A phenylalanine flanked by another phenylalanine and a proline sits in a loop of the target, a PE family protein from Corynebacterium. Together with leucines on a nearby helix, it forms a hydrophobic surface bordered by charged residues.

Target sequence: MAGMHADLDAIRAALQQAHDEVSTLRRIAEKDSPFFPVSAAGAGFAERGERLAAALEEVQQGTIRRLEARLRHFDQIAAATDAIEGTEEENVGELSRNDIG

The binder is a 66-residue miniprotein that faces this surface with its second and third helices.

Starting binder sequence: MTKEELKALAGKGTSTDEIQFLHFAYIIMANIDEFSPEQRDDIRALVEELRKKYPGSPLLKEIEGF

All structures, and all effects of mutations on binding, are computed rather than measured. Each round mutates the parent sequence, the best design so far, and only a mutation that improves on it is carried forward.

## Round 1: F24D

Binder F24, on helix 2, lies against target F35, F36, P37, L52 and A53. Carrying F24D, the modelled complex appears less stable than that of the parent sequence. The aspartate cannot be placed reliably, but the likely cost is that a small, charged group replaces a ring that covered hydrophobic surface.

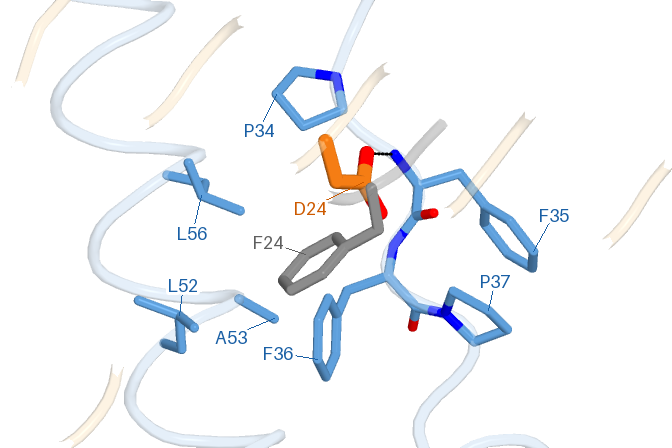
F24D is shown with the old side chain in gray, the new one in orange, and target residues including F35, F36, P37 and L52 in blue. The close-ups each come from a single predicted structure, whose polar contacts are dashed; some don't hold up in repeat predictions, and the text doesn't count them.

## Round 2: L46M

On binder helix 3, L46 touches target F45 and L52. The predicted consequence of L46M is preserved binding. Methionine reaches the same partners, although a salt bridge from binder E34 to target R66 disappears. A flexible hydrophobic chain can apparently stand in for leucine, but with no gain, L46 stays.

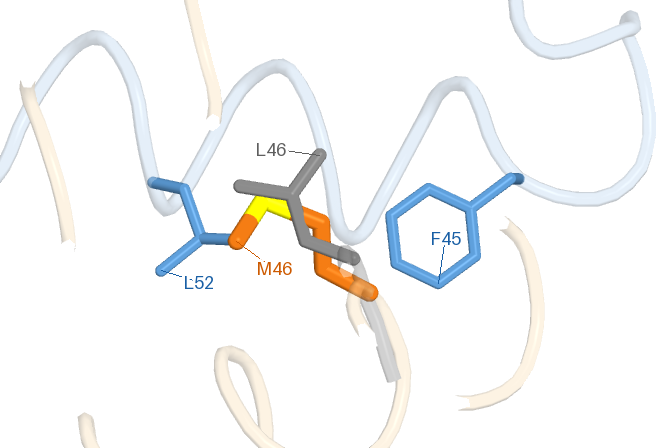
L46M is shown beside target F45 and L52.

## Round 3: D42G

Binder D42, on helix 3, forms salt bridges with target R48 and R51 and rests against R48 and L52. When D42G is evaluated for its effect on binding, the prediction is strongly unfavorable. The model gives no dependable picture of the glycine's contacts. Losing the carboxylate that pairs with the arginines is a probable cause, and glycine may also loosen the helix.

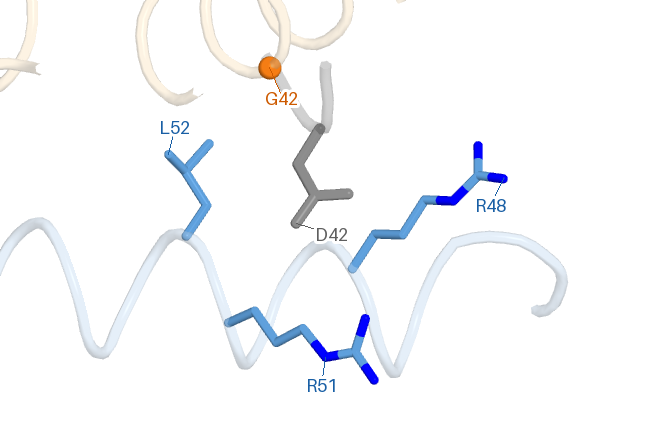
D42G is shown with target R48, R51 and L52.

## Round 4: E49L

Binder E49, further along helix 3, only grazes target A41. With E49L, predicted binding goes up. The leucine settles against target A41 and F45, which suggests that this nonpolar patch suits a hydrocarbon side chain better than a charged one.

Elsewhere, binder T2 and K3 now reach target D32, and binder Q20 shifts from target P37 to F35. Binder F24 loses target P37, and binder E34 loses its salt bridge. E49L joins the parent sequence.

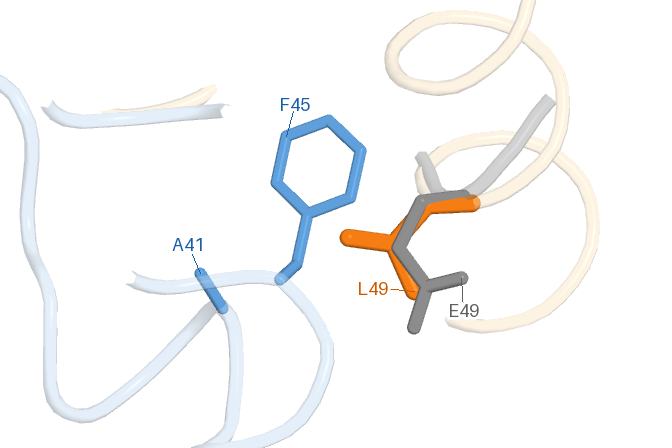
E49L is shown beside target A41 and F45.

## Round 5: L46I

L46I puts an isomer in place of the binder leucine that touches target F45 and L52. Versus the parent sequence, it is predicted to bind far worse. Isoleucine keeps both partners and adds target F36, so the contacts do not explain the drop. Unlike leucine and methionine, it branches at the beta carbon, next to the backbone, and may fit this helical position poorly.

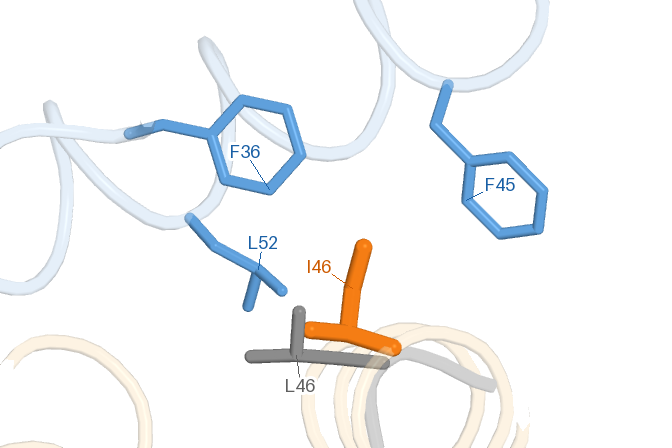
L46I is shown with target F36, F45 and L52.

## Round 6: I43Y

In the parent sequence, I43 on helix 3 leans on target L52. Carrying I43Y, the complex is predicted to be less stable. The tyrosine hardly reaches that leucine, while binder Q20 regains target P37 and binder K53 no longer rests against target A40. The longer, flat side chain probably cannot fill the space that isoleucine occupies.

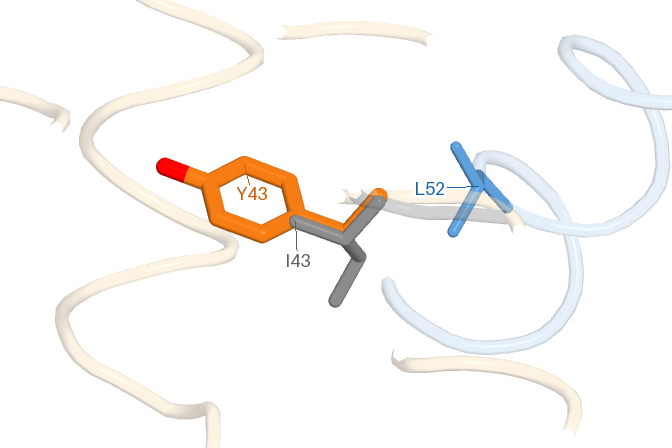
I43Y is shown next to target L52.

## Round 7: F21D

Binder F21, on helix 2, covers target F36, P37, A40 and A41. The computed consequence of F21D is roughly unchanged binding. Aspartate retains only target F36, and binder D17, A45 and L49 also lose contacts. In possible compensation, binder E34 recovers its salt bridge to target R66, binder F35 meets target V59, and binder L46 meets target F36. The parent sequence keeps F21.

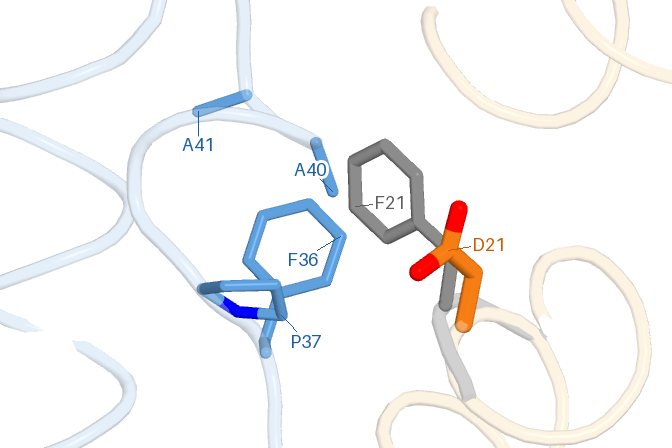
F21D is shown with target F36, P37, A40 and A41.

## Round 8: A45W

Binder A45 is a small helix 3 residue in contact with target R48. For A45W, the computed effect on binding is strongly unfavorable. Tryptophan touches target F36, F45, R48, G49 and L52, but binder D42, I43 and L46 lose their packing against target R48, L52 and F45, respectively. The bulky ring seems to make its contacts by displacing its neighbors.

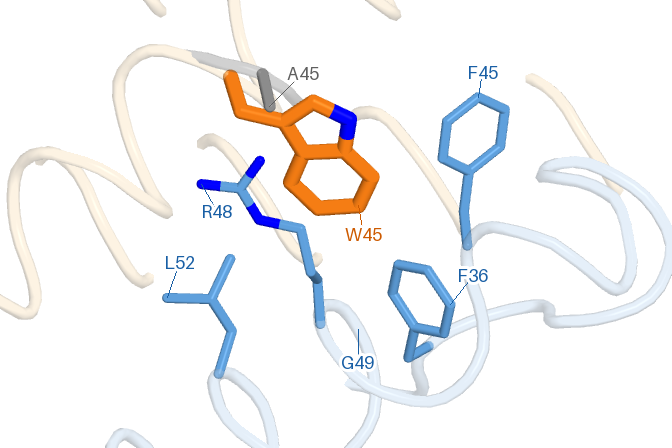
A45W is shown among target F36, F45, R48, G49 and L52.

## Round 9: H23N

Binder H23, on helix 2, hydrogen bonds to target D32 and lies against both D32 and P34. With H23N, predicted binding goes down sharply. Asparagine only brushes target D32, binder T2 and K3 lose that residue, and binder I27 loses target P34. The shorter side chain probably cannot span the gap, leaving this part of the target loop without an anchor.

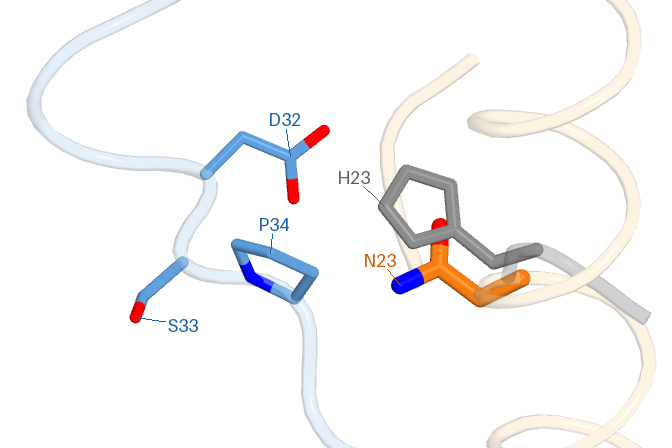
H23N is shown with target D32, S33 and P34.

## Round 10: L49V

L49V shortens the binder side chain that meets target A41 and F45. Versus the parent sequence, the variant is expected to bind worse. Valine touches both residues, but the interface shifts: binder Q20 and F24 gain target P37, binder F21 loses target F36, and binder T2 and K3 lose target D32. A shorter, beta-branched residue may reach the patch only at a cost elsewhere.

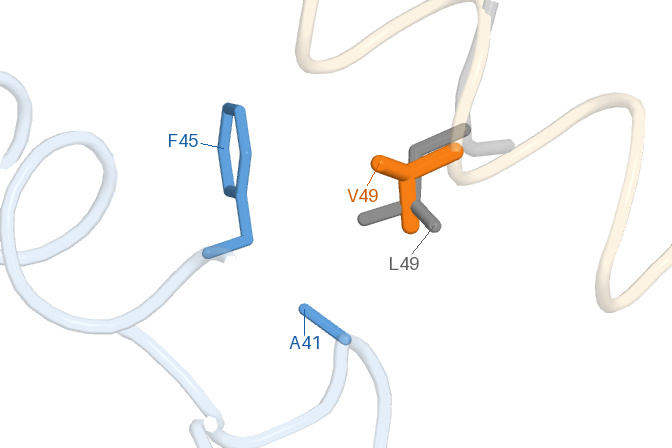
L49V is shown beside target A41 and F45.

## Round 11: L49I

L49I keeps the size of the binder leucine lying against target A41 and F45 but moves its branch point. Carrying this mutation, the modelled complex appears less stable. Isoleucine holds target F45 but not A41, and binder A45 loses target R48. Taken with valine, this suggests that the position depends on leucine's shape as well as its hydrophobicity.

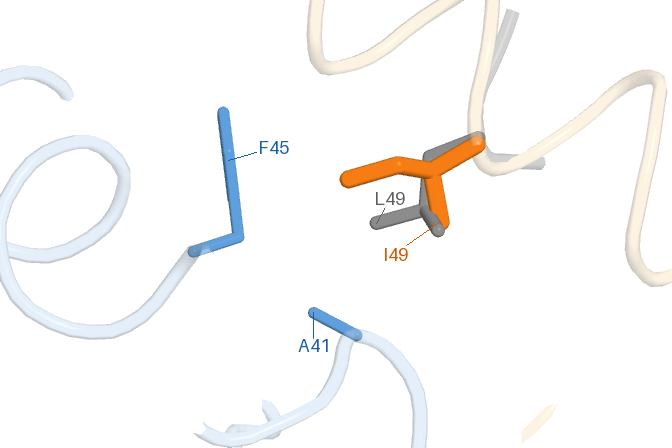
L49I is shown with target A41 and F45.

## Round 12: I27H

Binder I27, on helix 2, touches both P34 in the target loop and L56 in the target helix. The predicted consequence of I27H is strengthened binding. Histidine has the same partners, while binder A45 and K53 lose packing against target R48 and A40, so the contacts offer no clear explanation. A flat, partly polar ring may suit the edge of the hydrophobic surface. I27H joins E49L in the parent sequence.

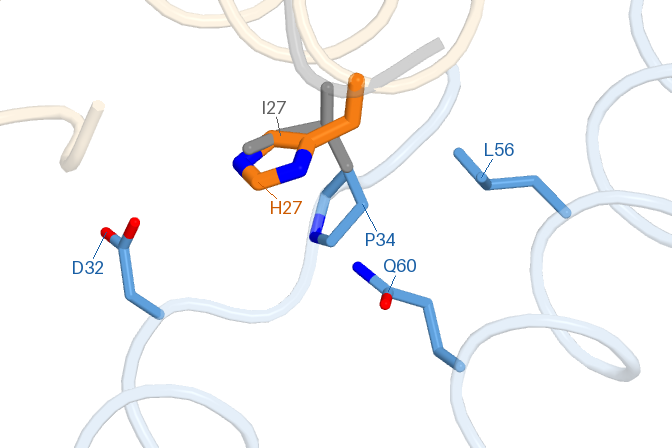
I27H is shown with target D32, P34, L56 and Q60.

## Round 13: F21Q

Binder F21 still spans target F36, P37, A40 and A41. F21Q is evaluated for its effect on binding, and the prediction is unfavorable. Glutamine keeps only target P37 and A40, and binder D17 loses target A40, although new contacts appear elsewhere. Loss of the ring cannot be the whole reason, since aspartate is tolerated here in an earlier parent sequence.

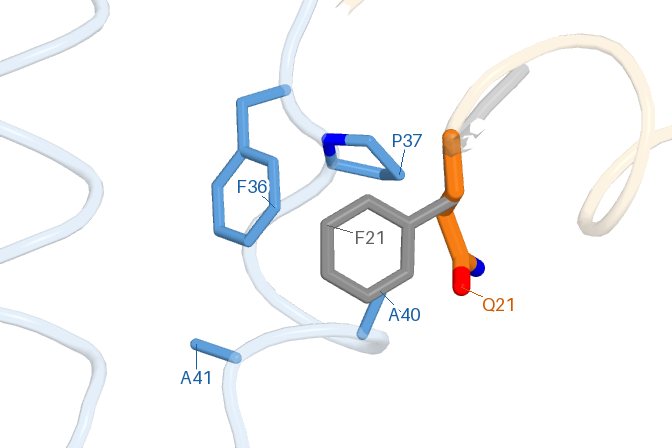
F21Q is shown beside target F36, P37, A40 and A41.

## Round 14: M29A

Binder M29 lies on helix 2 but makes no lasting contact with the target. With M29A, predicted binding stays about where it is. Alanine makes no lasting contact either, although neighboring binder I28 loses target L56. The side chain at position 29 probably contributes little to the interface, and the mutation is not carried forward.

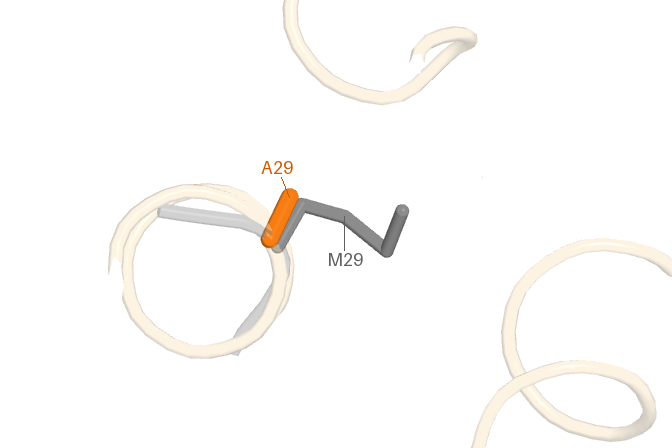
M29A is shown with no target residue near enough to be drawn.

## Round 15: H27K

H27K puts a long, positively charged chain in place of the binder ring that touches target P34 and L56. Versus the parent sequence, it is predicted to bind far worse. Lysine keeps target L56 and hydrogen bonds to the backbone of target D32, but leaves P34. Binder H23 and K3 lose their hydrogen bonds to target D32, and binder T2 loses its contact there. Despite gains further away, the new bond seems to cost a more valuable network.

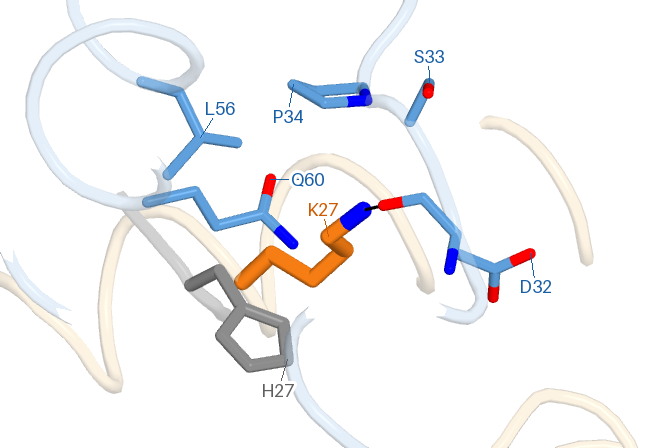
H27K is shown with target D32, S33, P34, L56 and Q60.

## Round 16: F21L

F21L keeps a hydrophobic residue where the binder meets target F36, P37, A40 and A41. Carrying it, the modelled complex appears less stable than that of the parent sequence. Leucine reaches the same residues, but binder T2, K3 and H23 each lose an interaction with target D32, which may matter more. With aspartate tolerated and glutamine and leucine disfavored, no simple rule of size or polarity describes this position.

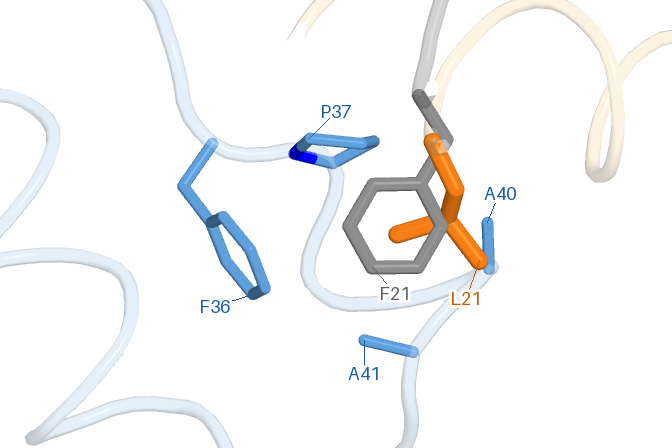
F21L is shown against target F36, P37, A40 and A41.

## Round 17: K3L

Binder K3, on helix 1, makes a backbone hydrogen bond to target D32. The expected consequence of K3L is preserved binding. Leucine makes the same bond, and binder H27 gains a hydrogen bond to target D32. An interaction made through the backbone presumably depends little on the side chain. The parent sequence keeps K3.

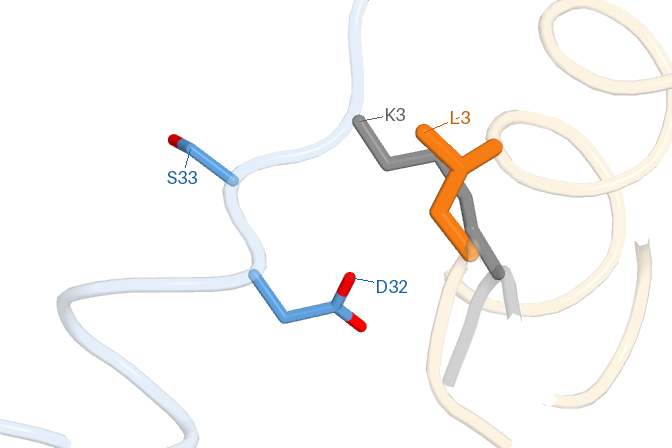
K3L is shown beside target D32 and S33.

## The resulting design

The best design of the series carries E49L and I27H, and is predicted to bind far better than the starting sequence.

Final binder sequence: MTKEELKALAGKGTSTDEIQFLHFAYHIMANIDEFSPEQRDDIRALVELLRKKYPGSPLLKEIEGF

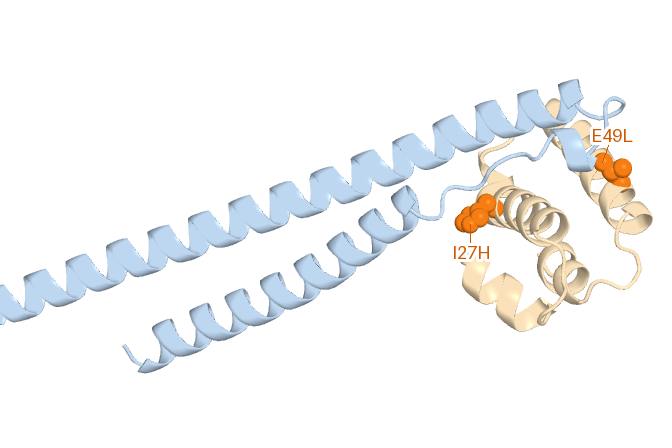
The whole final complex is shown with the target in pale blue, the binder in pale orange, and the side chains from E49L and I27H as orange spheres.

## What the target wants from a binder

The predictions favor a hydrophobic center with closely fitted side chains. Binder F24 supplies an aromatic ring between the target's loop and helix, while binder I43, L46 and L49 together cover target A41, F45 and L52. Leucine is the best residue tried at position 49, and either leucine or methionine serves at 46.

Around this center, the models favor aspartate at binder position 42 to pair with target R48 and R51, histidine at 23 to hydrogen bond with target D32, and histidine at 27 against target P34 and L56. Phenylalanine is a reasonable choice at binder position 21, though the evidence there is mixed, and positions 3 and 29 tolerate the substitutions tried.

On the binder, the predictions argue against beta branching at 46 and 49, large aromatic rings at 43 and 45, aspartate at 24, glycine at 42, asparagine at 23 and lysine at 27. They favor side chains that fit while leaving their neighbors' interactions intact over those that simply touch more of the target.